# Tuning a nanobody against phosphoglycolate phosphatase

Target, phosphoglycolate phosphatase: MPEFHAVLFDFFGTLTRSVQRGAAHRSTAELLGCPVEALAAVLDRSYYQRASGLFGDAESTLRWVCDQAGVSPPESALRAAVLSRHRAVRADTRLRDEAVPVLTALRRRGLGTGLVSDCTHELPAFLPQLAVDPLLDVRVFSVEVGRCKPDPALYLAACQRLGLAPANCLYVGDGGSRELTGATRVGLTAVRLAAPDLAEHMVFDAEPDWTGPVLRSLTEVLDLVDPAAVPA

Starting nanobody, numbered sequentially like the target: EVQLVESGGGLVQPGGSLRLSCVGSGRIFRSNRMGWYRQAPGQEPEFLARINIVGSPAYADSVKGRFTISRDLAKSTVYLQMDYLKPEDTAVYYCNAYNRATKENAWGQGTQVTVSS

This is the structural model for those sequences.
């Protein structure tokens, strides 16, 4: 039966609360010279291409987005918009109250901790500013690997960096990008986080057919990796 | 509504083995920790084993090494393999489903195990 030596987490919607595009994205659209709705439409339909790093760095990626939106901003406006987009994605990102305590408790128990995220260039850039960063032993980002979930490469990279077999790793995610199926296929034990706030979570390629285990709070992860004493 | 049906009880000689089954309704393992308890006449219920939603087992000291809990996700079934049975194992055995998020318990109607020569 499974003995877990590490827990791998999705980021958006899992270590963070529900993510929605906030008001700061309007500033990005204004710098680019397009309606915010047009920007959002391109971003939505191109997520996996951008999250796999298909178009290169952050500036090249945003240039491609502009082309799809039918605008050609000056280079100085494009560079400002890269920074504006970074701030906007950062502003959309709020850690769950329980994220730091849960990661801290896992580490105190001697378990490895890892992040496996489908993301664009913004997350790797701002993660070092977040309280969870020093609590992560490994960090795997789709934009750096060049592949997105459910591709085995992301999960295997995390396990290899931890020095662990997939069978000894628990994967926790909200179900975007069919990530739970992907983790299971590789040999990890996967569990879905279905926290109450996630009803409004912005997620791509969701996993509505998940039949495996489900949690309502990150704190329940601690019960899963420590088969504690008998209930009454 | 979660429903549980135990089977596999019966009469067995000391030192023998039995395998209990508990069939649950729906996707019971998705959110429910599953467990086995027993109750002999005139005694309080006794916890024996549980298996959590990710398949990790735990056992009461009294049965550790003799009893094994397992599950078959496709059949929505939890098993209790009981080896080296003793007369003191004679009891009604109950399957339990516990949902930590809702704090709800469901119980089967029980199956009789009698260990006697």
């Amino acid at each position: 039966m499974p003995e877990f030596h590490a827990v791998l987490f999705d980021f958006f919607g899992t270590l963070t609360r529900s993510v929605q595009r906030g008001a700061a994205h309007r500033s990005t659209a204004e710098l680019l010279g397009c309606p915010v709705e047009a920007l959002a439409a391109v971003l939505d339909r191109s997520y996996y291409q951008r999250a796999s790093g298909l178009f290169g760095d952050a500036e090249s990626t945003l240039r491609w987005v502009c082309d799809q939106a039918g605008v050609s901003p000056p280079e100085s406006a494009l560079r400002a918009a890269v920074l504006s987009r970074h701030r906007a994605v950062r502003a959309d990102t709020r850690l769950r109250d329980e994220a730091v305590p849960v990661l801290t408790a896992l580490r105190r128990r001697g378990l490895g901790t890892g992040l496996v995220s489908d993301c664009t260039h913004e997350l790797p850039a701002f993660l070092p500013q977040l309280a969870v960063d020093p609590l992560l032993d490994v960090r795997v980002f789709s934009v750096e690997v060049g592949r997105c979930k459910p591709d085995p490469a992301l999960y295997l990279a995390a396990c290899q960096r931890l020095g662990l077999a997939p069978a000894n790793c628990l994967y926790v995610g909200d179900g975007g990008s069919r990530e739970l199926t992907g983790a299971t296929r590789v040999g990890l034990t996967a569990v879905r986080l279905a926290a109450p706030d996630l009803a409004e979570h912005m997620v791509f390629d969701a996993e509505p057919d998940w039949t495996g285990p489900v949690l309502r709070s990150l704190t329940e992860v601690l019960d899963l990796v420590d088969p504690a004493a008998v209930p009454a | 509504e979660v429903q549980l049906v135990e089977s596999g009880g019966g009469l067995v000689q000391p030192g023998g083995s039995l395998r209990l089954s508990c069939v649950g309704s729906g996707r019971i393992f998705r959110s429910n920790r599953m467990g086995w308890y027993r109750q002999a006449p005139g005694q309080e219920p006794e916890f024996l084993a549980r298996i959590n939603i990710v398949g990790s087992p735990a056992y009461a000291d009294s049965v550790k090494g003799r009893f094994t809990i397992s599950r078959d996700l496709a059949k929505s079934t939890v098993y209790l393999q009981m080896d080296y049975l003793k007369p003191e194992d004679t009891a009604v055995y109950y399957c339990n489903a516990y949902n930590r998020a809702t704090k709800e318990n469901a119980w089967g109607q029980g199956t009789q195990v009698t260990v006697s020569s």

All structures and outcomes here were computed by a structure prediction model, not measured, and real binding may differ.

## CDR1, CDR2 and the target surface around P213

Round 1 made the CDR1 substitution S31P, at a serine that only grazed target V214. The variant was a much poorer predicted binder than the starting design. The model could not place it confidently. Proline restricts the backbone, and may have disturbed neighbouring binder R30, whose main chain hydrogen-bonded to that of V214.

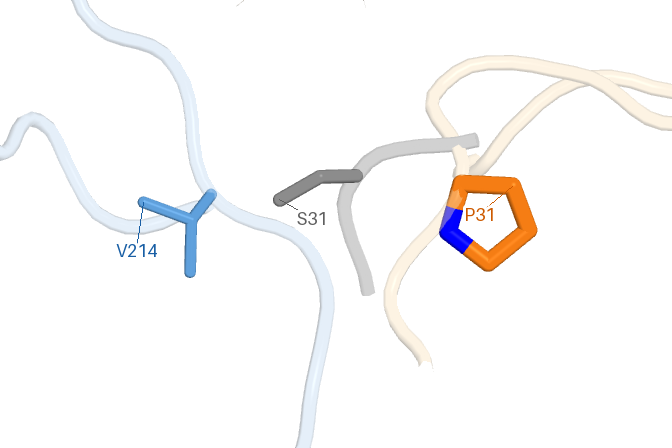
S31P beside target V214, overlaid on the earlier pose, with the old side chain gray, the new one orange and target residues blue. Each close-up shows one of several predicted models, with close polar atoms joined by dashes; the text follows the consensus of the predictions, so the two can differ.

Round 2 combined V54Y/A101D. In CDR2, V54 nestled among target F4, T189, P213 and L224, while A101 in CDR3 rested on target R216. The predicted effect was strongly negative, and no reliable pose emerged. Tyrosine may have been too large for that mostly hydrophobic site, or aspartate may have been repelled by target E220.

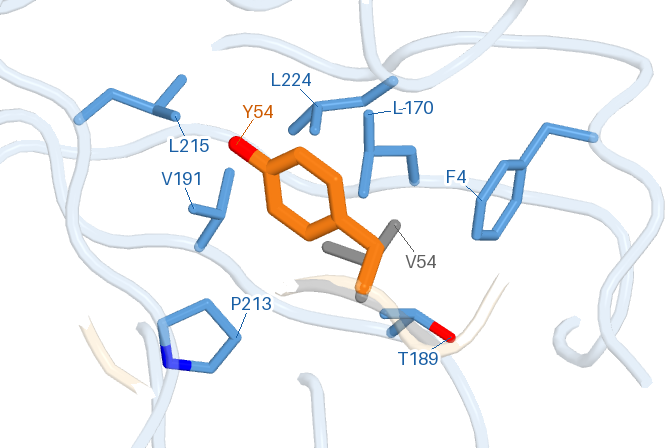
V54Y overlaid on the earlier pose, among target residues including F4, T189, P213 and L224.

Round 3 tried G55I in CDR2, where the glycine lightly touched target P2. This was expected to hurt binding badly, and the complex became uncertain. Glycine can adopt backbone angles that branched residues resist, so the loop may have needed it to turn beside V54.

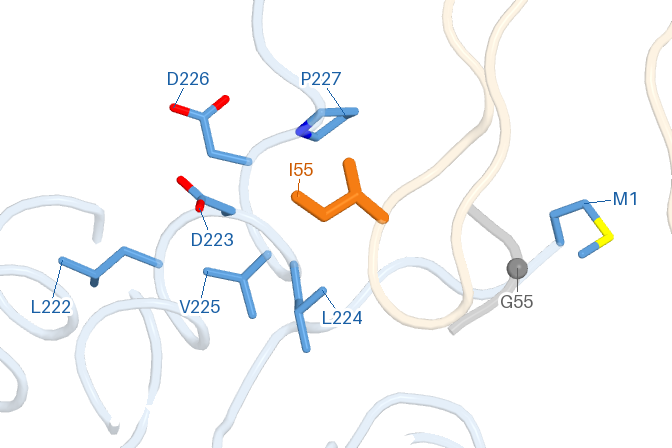
G55I overlaid on the earlier pose, near target M1 and the stretch from L222 to P227.

In round 4, R50L replaced a CDR2 arginine that barely reached target P227. The substitution was predicted to diminish binding, so the starting design remained the running best. The variant had no dependable pose, and so faint an original contact does not explain the loss.

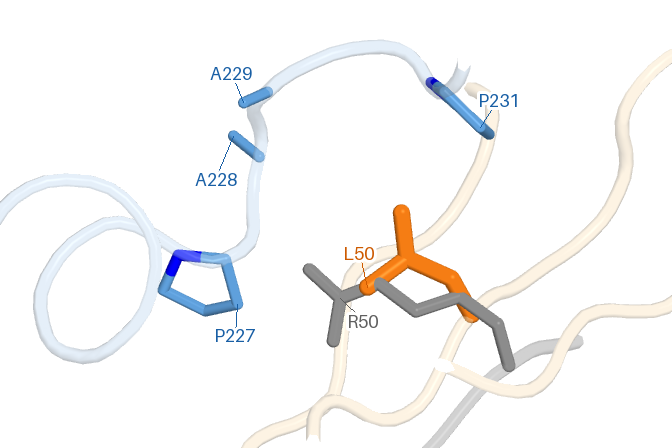
R50L near target P227, A228, A229 and P231.

## CDR3 and CDR1 around target R216

Round 5 paired A58K/A101T. Binder A58 skimmed target P227, and A101 lay against target R216. The pair gave a better predicted binder and became the running best.

T101 packed against R216 and S217 and hydrogen-bonded to target E220, whereas K58 only brushed target D226. Binder N99 also bonded to E220, T102 met R216, and R30 met target G212. Binder R33 and R100 lost their packing on target P231 and D223, respectively. Threonine's added bulk and hydroxyl plausibly seated CDR3 more closely, although lysine's share could not be separated.

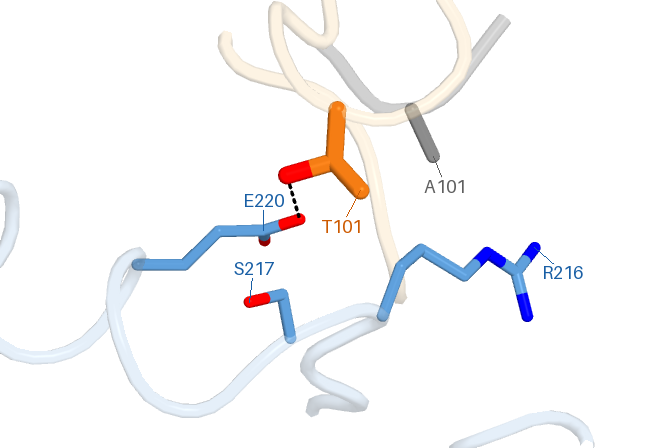
A101T with target R216, S217 and E220.

Round 6 introduced R27E/S31W into CDR1. In the running best, R27 sat near the like charge of target R216, and S31 hydrogen-bonded to that same arginine. The variant was expected to be a weaker binder and was dropped.

E27 formed no salt bridge and merely grazed target T211. W31 packed on target V214 and R216, and binder N52 gained a bond to the backbone of target L224. However, R30 lost its packing on T211 and G212, and N99 lost its bond to E220. The bulky tryptophan may have shifted the nanobody enough to cost more than it added.

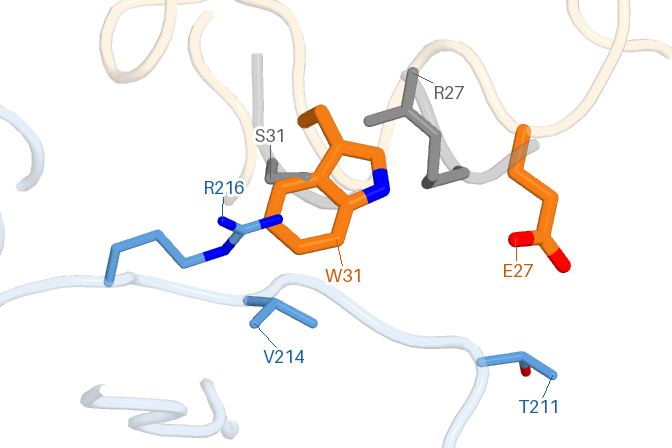
R27E/S31W with target T211, V214 and R216.

## CDR2, target L224 and the target's N-terminus

Round 7 tested N32P/V54L. Binder N32 had no stable contact, while V54 still sat among target F4, T189, P213 and L224. Predicted binding fell sharply, and the model could not settle on a pose. Leucine, like tyrosine earlier, may have overfilled a valine-sized site, but a CDR1 backbone strained by proline was an equally possible cause.

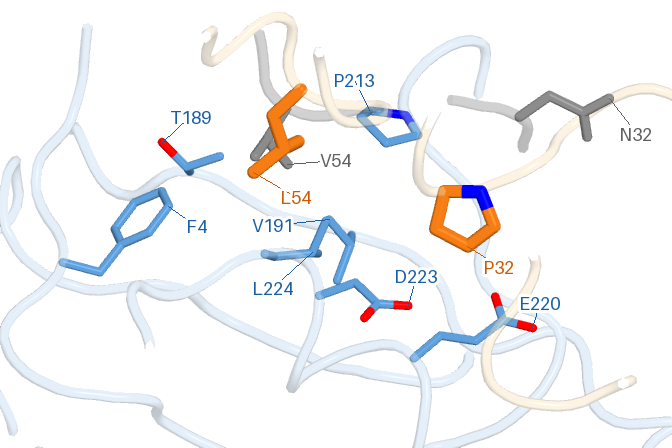
N32P/V54L with target residues including F4, T189, P213 and L224.

N52W, in round 8, changed a CDR2 asparagine that lay against target L224. The result was a far poorer predicted binder, with no trustworthy placement. Although leucine is a natural partner for an aromatic ring, there was probably too little room for one here.

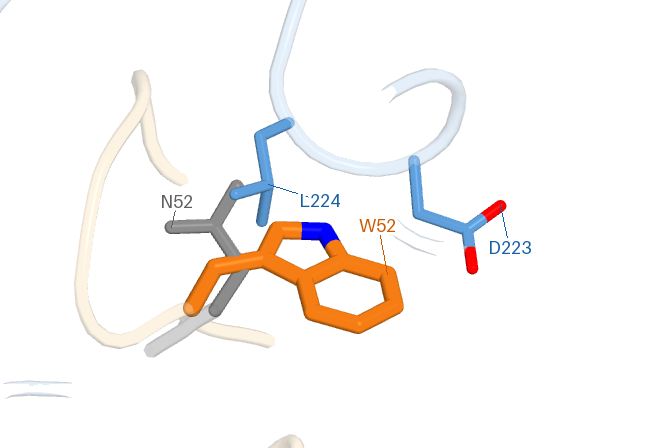
N52W overlaid on the earlier pose, beside target D223 and L224.

Round 9 brought G55R/T101A. Binder G55 lightly touched target P2, and T101 contacted target R216 and S217 while bonding to E220. These substitutions were expected to hurt considerably, and the pose was no longer reliable. Alanine could not make threonine's hydrogen bond, but it had been tolerated in the starting design. Together with G55I, that suggested that losing the glycine contributed.

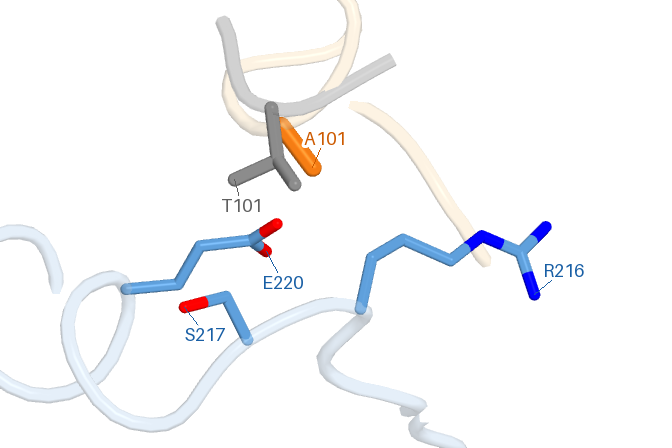
T101A overlaid on the earlier pose, with target R216, S217 and E220.

Round 10 made S56T/P57A in CDR2. S56 grazed target P2, and P57 had no consistent partner in the running best. The predicted effect was positive, and both substitutions were carried forward.

T56 lightly touched target M1 and P2, A57 brushed M1, and binder S31 gained packing against target R216. Such modest contacts explained little. Removing proline may have let the loop relax, or threonine's methyl group may have suited the nonpolar M1 side chain.

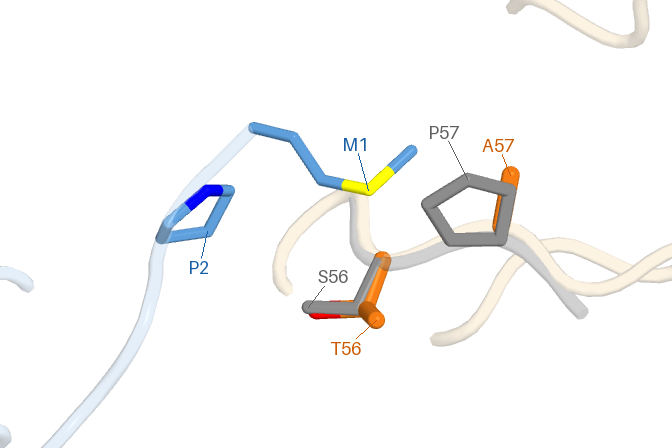
S56T/P57A beside target M1 and P2.

## CDR3 and the helix carrying target E220

Round 11 altered adjacent CDR3 residues with T101V/T102M. T101 packed against target R216, S217 and E220 and hydrogen-bonded to E220, while T102 leaned on R216. The variant was expected to be a stronger binder and took over as the running best.

V101 gave up the hydrogen bond and packed against target T219 and E220, while M102 kept the contact with R216. Binder E104 gained a salt bridge to R216 and R30 gained packing on V214, although S31 stopped packing on R216. Valine and threonine are similar in shape, so a branched side chain may have mattered more at 101 than a hydroxyl. Methionine, long and flexible, could also have suited the hydrocarbon part of the arginine.

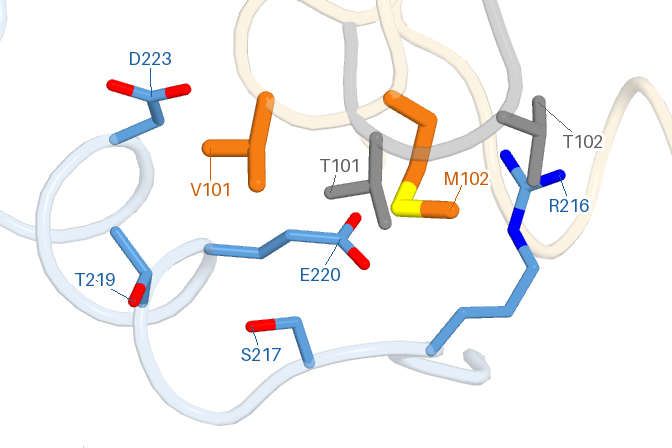
T101V/T102M with target R216, S217, T219, E220 and D223.

Round 12 tried K58V/V101P. Binder K58 had no lasting contact, and V101 rested on target T219 and E220. This pair was predicted to diminish binding greatly.

P101 kept E220 but lost T219, and neighbouring R100 lost its salt bridge to target D223. V58 only skimmed target P227, against which binder T56 now packed. Proline may have bent CDR3 enough to pull R100 from its partner, though a cost from removing the lysine could not be excluded.

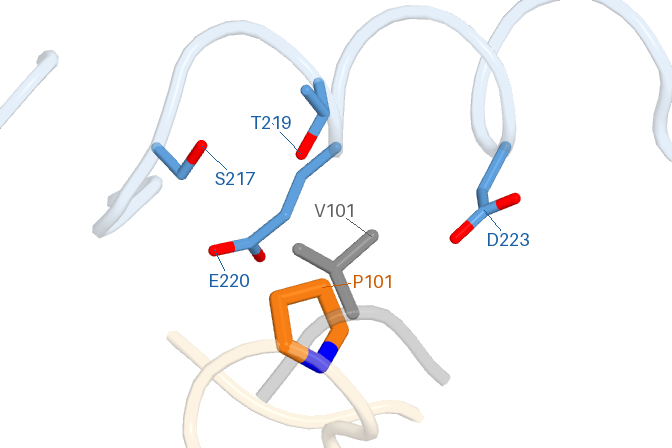
V101P with target S217, T219, E220 and D223.

In round 13, V101A/M102T restored the starting residues where valine met target T219 and E220 and methionine met target R216. A much weaker binder was expected from this variant, and the running best stood.

A101 packed only on E220, and T102 scarcely reached R216. The N99 bond to E220 and the E104 salt bridge to R216 both disappeared. Added packing of binder I53 on target L215 and of R100 on D223 did not compensate. The larger side chains had probably helped hold CDR3 where its polar neighbours could reach their partners.

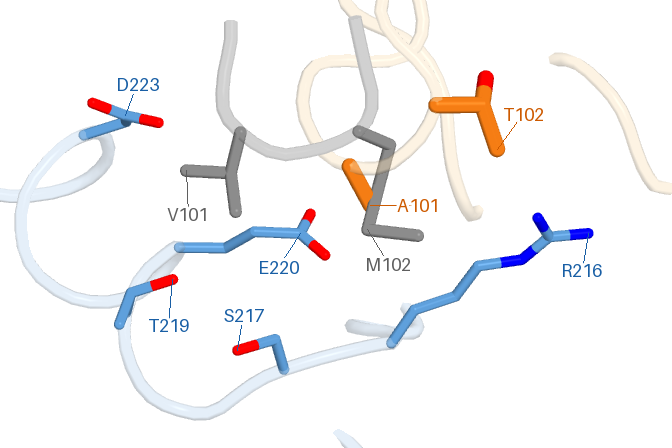
V101A/M102T with target R216, S217, T219, E220 and D223.

## CDR1 along the target loop from W210 to R216

Round 14 made the single substitution N32L, at an asparagine that just touched target R216. It was predicted to boost binding and joined the running best.

L32 itself still barely met R216, but its neighbours changed. Binder I28 packed against R216, S31 hydrogen-bonded to it, and R30 exchanged its packing on target G212 for a bond to that residue's backbone. The benefit therefore seemed indirect, with leucine perhaps settling CDR1 into a better-fitting shape.

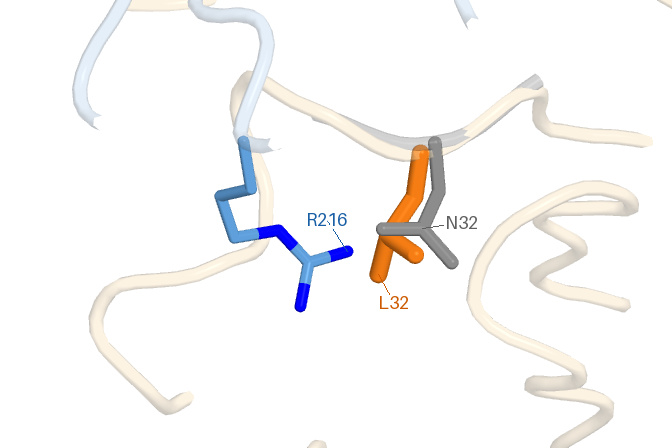
N32L beside target R216.

Round 15 combined R30P/N52G. Binder R30 bonded to the backbone of target W210 and G212, packed against T211 and V214, and paired main chain to main chain with V214. N52 only brushed target D223 and L224. The predicted effect was severely negative, with no credible pose. Proline lacks both arginine's long hydrogen-bonding side chain and a backbone NH, which likely undid that attachment, though glycine may also have loosened CDR2.

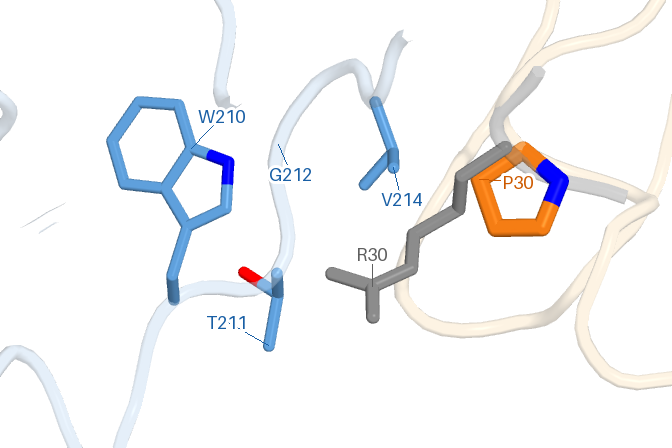
R30P overlaid on the earlier pose, with target W210, T211, G212 and V214.

## What this target wants from a binder

The best design overall came from round 14 and carried N32L/S56T/P57A/A58K/A101V/T102M. It was a far better predicted binder than the start, with a confidently modelled interface.

Its sequence: EVQLVESGGGLVQPGGSLRLSCVGSGRIFRSLRMGWYRQAPGQEPEFLARINIVGTAKYADSVKGRFTISRDLAKSTVYLQMDYLKPEDTAVYYCNAYNRVMKENAWGQGTQVTVSS

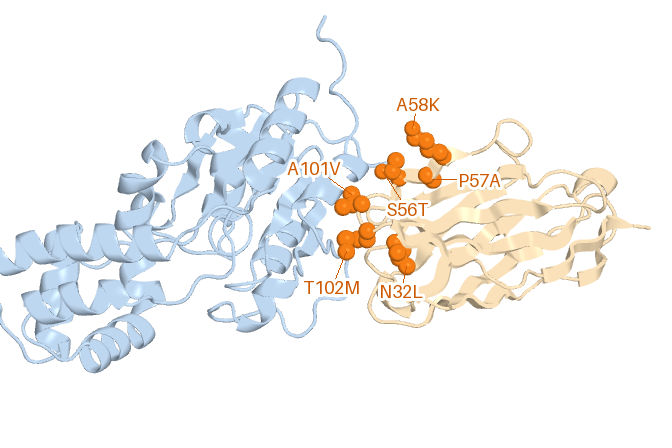
The final complex, with the target pale blue, the binder pale orange and side chains that differ from the start as orange spheres.

Along the target's W210–R216 loop, the predictions favored binder R30, bonding to exposed backbone, with a small polar residue at 31 and leucine at 32. Target R216 was best surrounded with mixed chemistry: packing from I28 and M102, a hydrogen bond from S31 and a salt bridge from E104.

On the hydrophobic patch, they favored compact aliphatic side chains. Binder I53 and V54 covered target P213 and L224, with V54 also reaching F4 and T189. Beside them, framework L73 lay on target G212 and P213, and T56 on M1. At the target's helix, the preferred arrangement was a small branched residue at binder 101 against T219 and E220, with N99 bonding to E220 and R100 pairing with D223.

The predictions disfavored replacing binder G55 or R50, tryptophan at 52, and proline at 31. Proline at 30, 32 or 101, tryptophan at 31, larger residues at 54 and shrinking 101 and 102 also looked risky, although each was tested only alongside another substitution.